# Side-chain replacements at a nanobody–endonuclease interface

A tryptophan on a β-strand of the target, an endonuclease, marks the site that this nanobody covers, together with nonpolar residues from another strand and adjoining helices. Binding has not been measured, and all structures and effects described here are computed predictions.

Target sequence: MTEDNKTTTWWVYFLRCNDNSLYAGVTTDIQRRIAEHNNSKLGAKYTRARRPVSLAYLEAADNKSSACKKEYQIRHLTKAKKEQLVSIFNHK

Starting binder sequence: EVQLVESGGGVVQPGGSLRLSCAASGFTFIAIQMYWYRQAAGIERELIASIDLSNSAEYVDSVKGRFTISRDNSENTMYLQMNSLRAEDTGLYYCAAYFFNRRTGRVPRYWGQGTLVTVSS

Numbering is sequential along each chain and follows no antibody scheme. Each variant carries replacements in the binder and is built from, and compared with, the running best.

## The three CDR loops

Leucine 53 to valine alters a CDR2 residue lying against target Tyr57, Ile88 and Phe89. Predicted affinity is greatly diminished versus the starting design. No reliable complex emerges; valine may be too short to reach this patch.

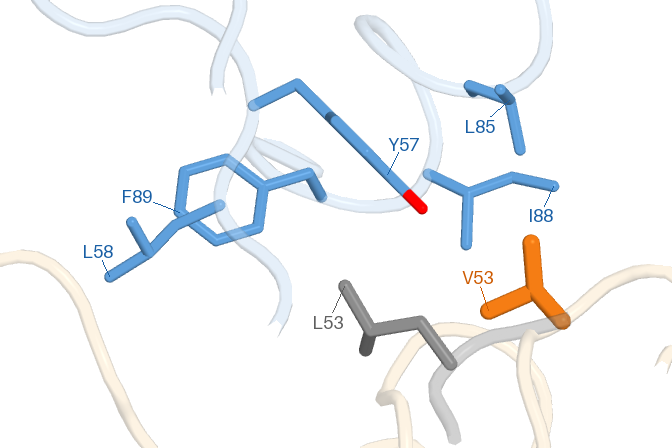
Leucine 53 to valine, with the old side chain gray, the new one orange and target residues, including Tyr57, Ile88 and Phe89, blue. Only one of the repeated predictions is pictured each time, with dashes for its possible hydrogen bonds; the description keeps to bonds found in a majority of the models.

The next variant combines phenylalanine 29 to isoleucine, isoleucine 32 to proline and tyrosine 98 to leucine. In CDR1, Phe29 has no stable contact and Ile32 meets target Leu58 and Phe89; in CDR3, Tyr98 touches target Thr9 and Trp11. Together, the replacements give a modelled affinity that is severely compromised. The binder's placement becomes uncertain, and the three effects cannot be separated.

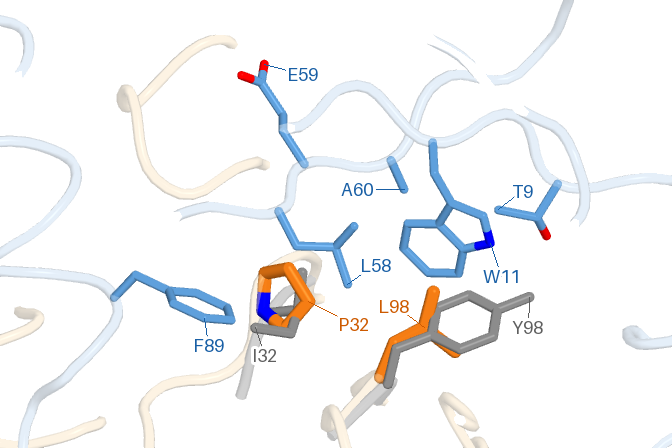
Isoleucine 32 to proline and tyrosine 98 to leucine, near target Thr9, Trp11, Leu58 and Phe89.

Glycine 105 to leucine adds a side chain where CDR3 only grazes target Ile30 and Gln31. Binding is predicted to improve, and this variant becomes the running best. Leu105 rests against target Gln31 and Ile34, probably burying enough helix surface to outweigh a lost contact between binder Leu53 and target Tyr57.

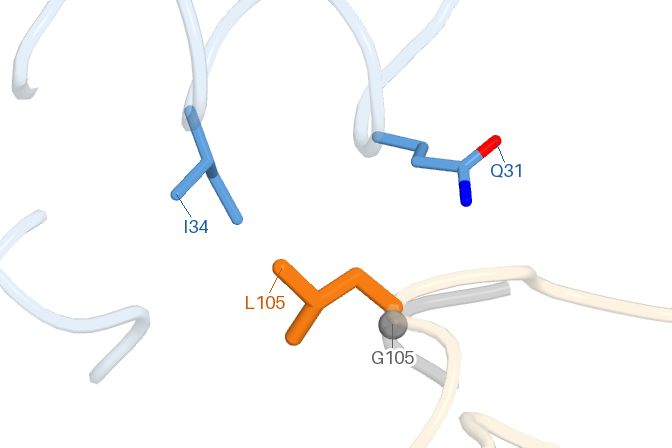
Glycine 105 to leucine, beside target Gln31 and Ile34.

Serine 54 to phenylalanine enlarges a CDR2 residue in marginal contact with target Leu85 and Ile88. The replacement weakens predicted binding. The ring engages both residues and target Tyr57, and binder Arg102 gains a hydrogen bond to target Asn90. However, binder Leu53 loses target Ile88, suggesting that the ring displaces a useful neighbour.

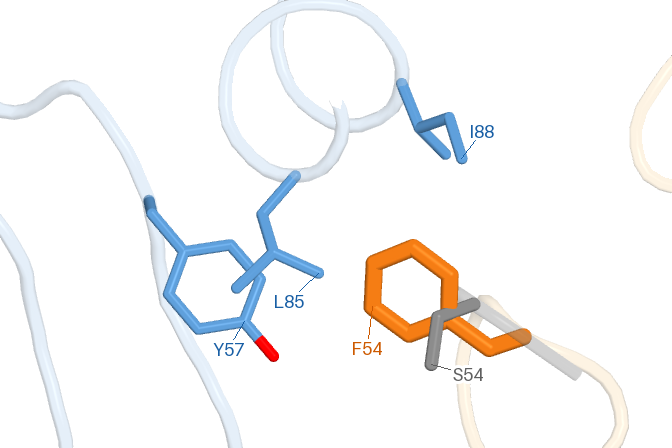
Serine 54 to phenylalanine, beside target Tyr57, Leu85 and Ile88.

## The strand surface and adjoining helices

Isoleucine 32 to tryptophan changes the CDR1 residue now touching target Leu58, Glu59 and Phe89. Computed binding deteriorates sharply. The complex is no longer well defined, possibly because the indole is too bulky.

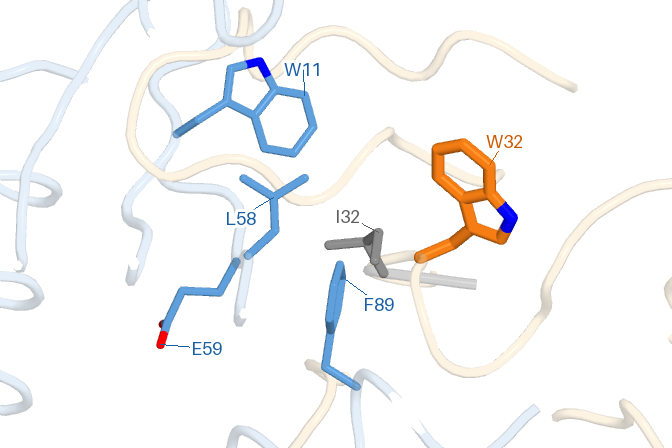
Isoleucine 32 to tryptophan, overlaid on the earlier pose, with target Trp11, Leu58, Glu59 and Phe89.

Tyrosine 98 to glutamate replaces a side chain that contacts target Trp11 and Thr9 and hydrogen-bonds to the latter. The variant is expected to leave the binder far less able to bind. No dependable arrangement is found; a carboxylate is probably costly to bury beside the tryptophan.

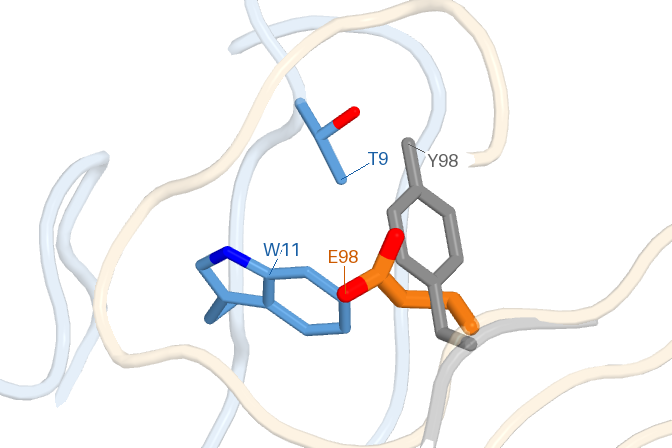
Tyrosine 98 to glutamate, overlaid on the earlier pose, with target Thr9 and Trp11.

Isoleucine 32 to phenylalanine puts a ring in place of the branched chain touching target Leu58, Glu59 and Phe89. Predicted affinity falls far below the running best. As with tryptophan, the binder cannot be placed reliably, suggesting that hydrophobicity is insufficient without the appropriate shape.

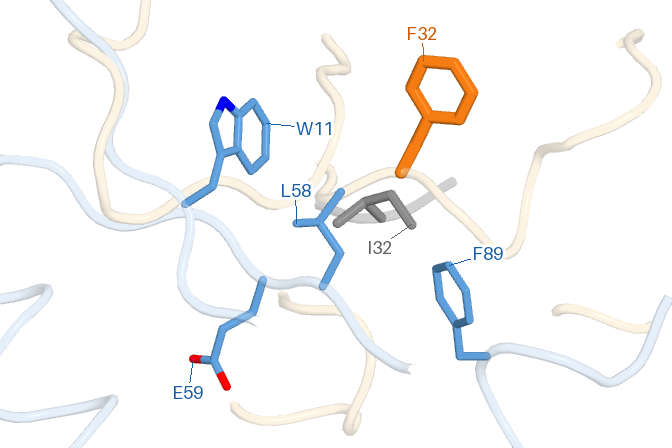
Isoleucine 32 to phenylalanine, overlaid on the earlier pose, with target Trp11, Leu58, Glu59 and Phe89.

Leucine 105 to methionine alters the CDR3 contact with target Gln31 and Ile34. The replacement gives a modelled affinity that is essentially conserved, and leucine stays. Methionine keeps both contacts and adds target Leu55, so either nonpolar chain appears adequate.

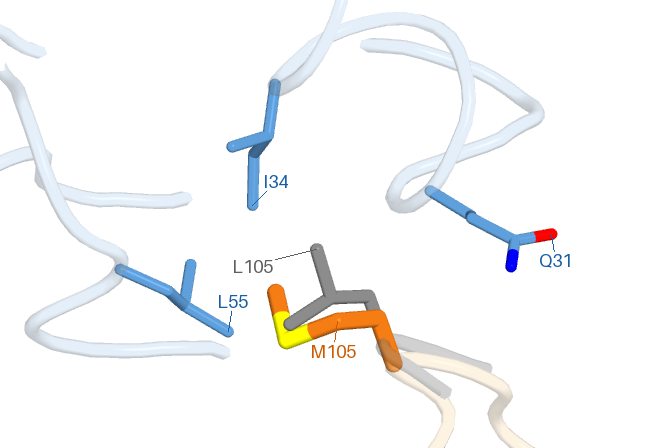
Leucine 105 to methionine, beside target Gln31, Ile34 and Leu55.

## CDR1 and neighbouring loops

Threonine 28 to alanine, isoleucine 32 to arginine and serine 54 to glycine are introduced together. Thr28 lacks a steady partner, Ile32 meets target Leu58, Glu59 and Phe89, and Ser54 skims target Leu85 and Ile88. Binding is predicted to be greatly reduced. The binding geometry is unresolved; charge in a largely nonpolar site is a plausible cause, although the arginine is not tested alone.

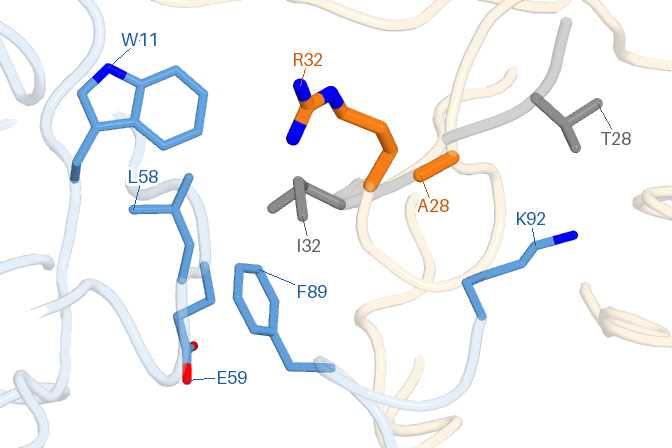
Isoleucine 32 to arginine and threonine 28 to alanine, overlaid on the earlier pose, with target Leu58, Glu59, Phe89 and Lys92.

Threonine 28 to aspartate adds negative charge at a CDR1 position without a stable contact. The replacement improves predicted binding and is carried forward. Asp28 also lacks a steady partner, so contacts do not explain the gain; longer-range attraction to target Lys92 is one possibility.

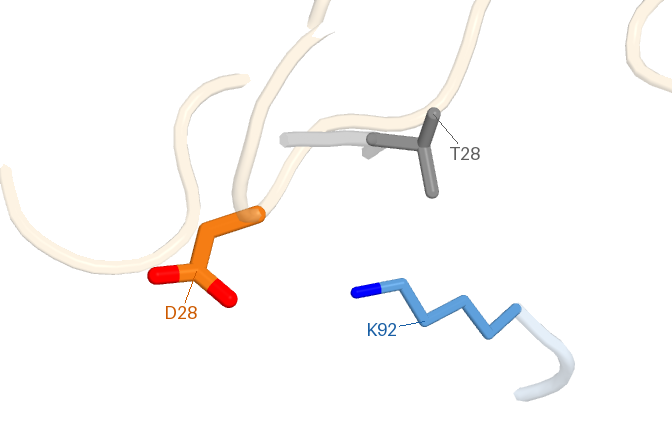
Threonine 28 to aspartate, with the old binder overlaid on the new pose and target Lys92 shown.

Another variant combines glutamine 33 to aspartate, leucine 53 to proline and arginine 106 to tyrosine. Gln33 touches target Ala60, Leu53 meets target Ile88 and Phe89, and Arg106 hydrogen-bonds to target Gln31. Computed binding deteriorates severely. No convincing complex forms; proline may distort CDR2, but any of the replacements could contribute.

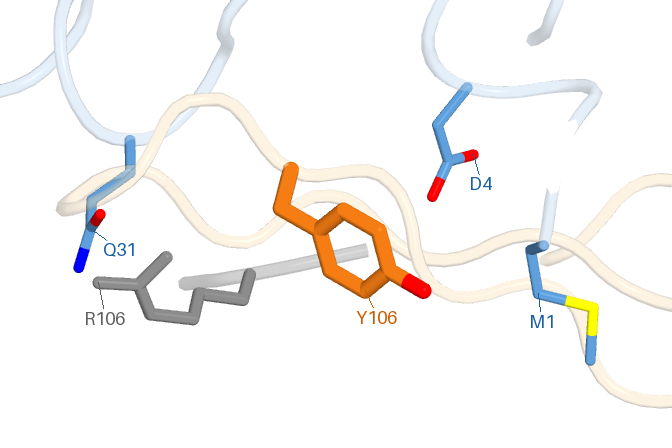
Arginine 106 to tyrosine, overlaid on the earlier pose, with target Met1, Asp4 and Gln31.

## Around target Trp11

Tyrosine 98 to glutamine substitutes an amide for the ring contacting target Thr9 and Trp11. This variant is expected to be much less able to bind. Its placement is uncertain, and hydrogen-bonding capacity alone apparently cannot replace the ring.

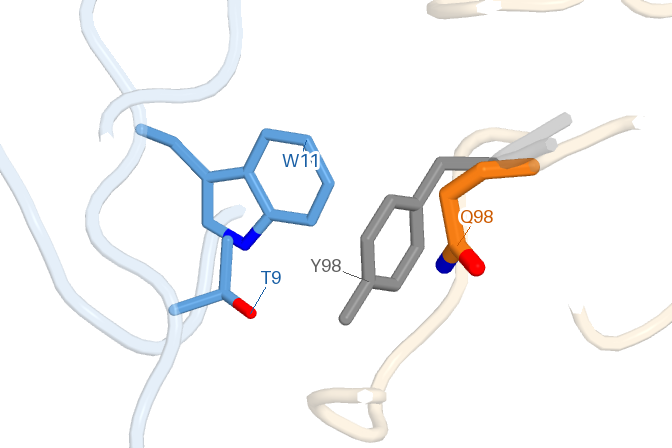
Tyrosine 98 to glutamine, beside target Thr9 and Trp11.

Tyrosine 98 to phenylalanine removes only the hydroxyl from the residue hydrogen-bonded to target Thr9. Predicted affinity is retained, and the running best keeps tyrosine. Phenylalanine still touches target Thr9 and Trp11, suggesting that the hydrogen bond is dispensable.

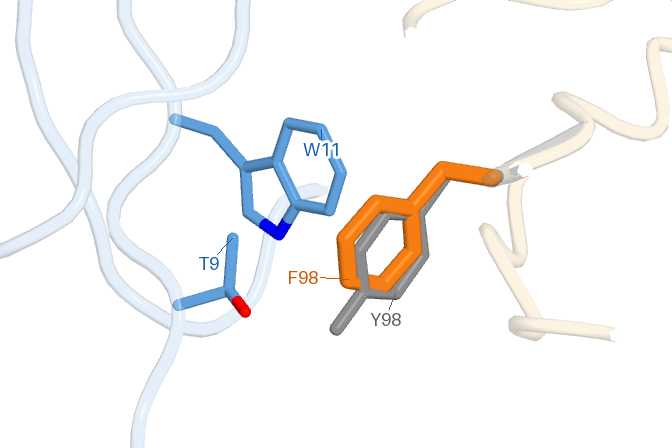
Tyrosine 98 to phenylalanine, beside target Thr9 and Trp11.

Tyrosine 98 to phenylalanine is next combined with glutamine 33 to aspartate and phenylalanine 100 to leucine. Tyr98 contacts target Thr9 and Trp11, Gln33 meets target Ala60, and Phe100 in CDR3 covers target Leu55, Leu58 and Phe89. The combination gives an improved modelled affinity and becomes the running best.

Binder Asp33 adds contact with target Glu59 and a hydrogen bond to the Ala60 backbone. Binder Phe98 also reaches Ala60, while Leu100 retains target Leu55 and Phe89. Elsewhere, binder Val2 gains target Met1, and binder Ile32 loses target Glu59 and Phe89. The new hydrogen bond may help, but no single replacement can be credited.

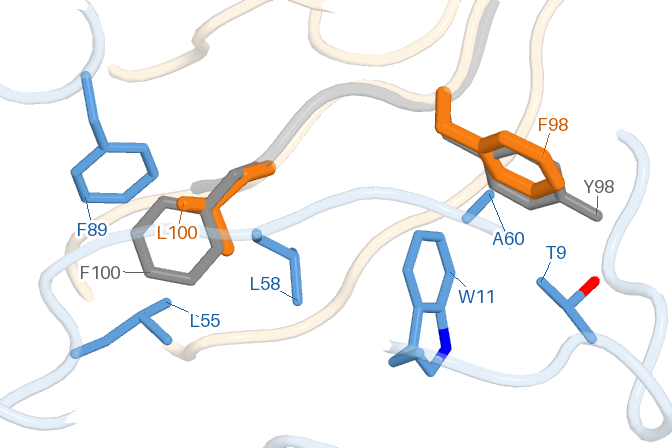
Tyrosine 98 to phenylalanine and phenylalanine 100 to leucine, near target Trp11, Leu55, Ala60 and Phe89.

Valine 107 to phenylalanine enlarges a CDR3 residue seated against target Trp11 and Leu58. Binding is predicted to be sharply reduced. The binder finds no reliable orientation, perhaps because the ring overfills this space.

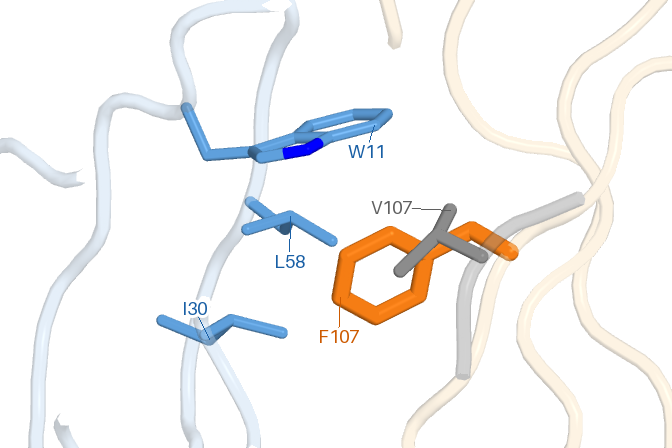
Valine 107 to phenylalanine, beside target Trp11, Ile30 and Leu58.

Phenylalanine 98 to leucine exchanges the ring touching target Thr9, Trp11 and Ala60 for an aliphatic chain. The replacement greatly weakens predicted binding. Leu98 retains only target Trp11, and binder Asp33 loses its hydrogen bond amid other contact gains and losses. As with glutamate and glutamine, the missing aromatic face is the likely cause.

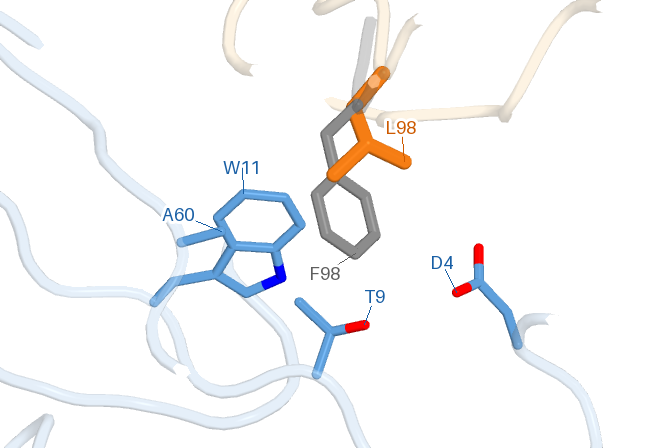
Phenylalanine 98 to leucine, beside target Thr9, Trp11 and Ala60.

## The target's C-terminus

Isoleucine 30 to glycine removes a CDR1 side chain lying against target Lys92. Computed binding deteriorates steeply. The complex becomes poorly defined, possibly through lost packing and greater loop flexibility.

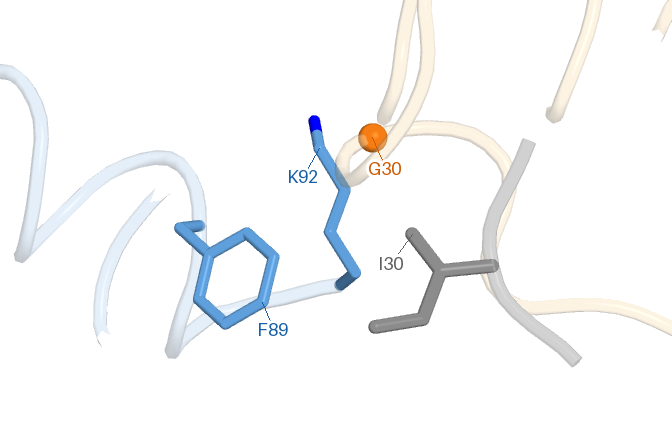
Isoleucine 30 to glycine, overlaid on the earlier pose, with target Phe89 and Lys92.

## The whole interface

The best design carries Asp28, Asp33, Phe98, Leu100 and Leu105. It is predicted to bind far better than the starting design, with moderate confidence in the modelled interface.

Final binder sequence: EVQLVESGGGVVQPGGSLRLSCAASGFDFIAIDMYWYRQAAGIERELIASIDLSNSAEYVDSVKGRFTISRDNSENTMYLQMNSLRAEDTGLYYCAAFFLNRRTLRVPRYWGQGTLVTVSS

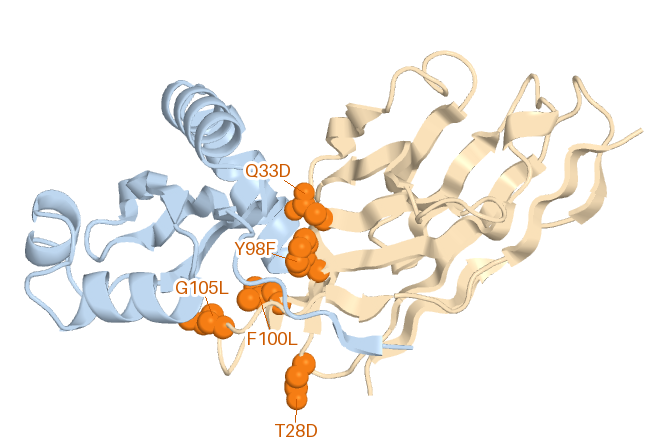
The final complex, with the target pale blue, the binder pale orange and side chains that differ from the start as orange spheres.

The predictions favor an aromatic ring at binder position 98 against target Trp11, supported by compact aliphatic residues, Ile32 and Val107, over target Trp11 and Leu58. Around this core, they favor binder Leu53 against target Ile88 and Phe89, binder Ile30 against target Lys92, and leucine or methionine at 105 against target Gln31 and Ile34. Aspartate is favored at binder position 28, whereas Asp33 and Leu100 are supported only in combination with each other and Phe98.

The replacements to avoid, on these predictions, are rings at binder positions 32, 54 and 107, nonaromatic residues at 98, and shortened side chains at 30 and 53. Close fit appears to matter more to this surface than added bulk.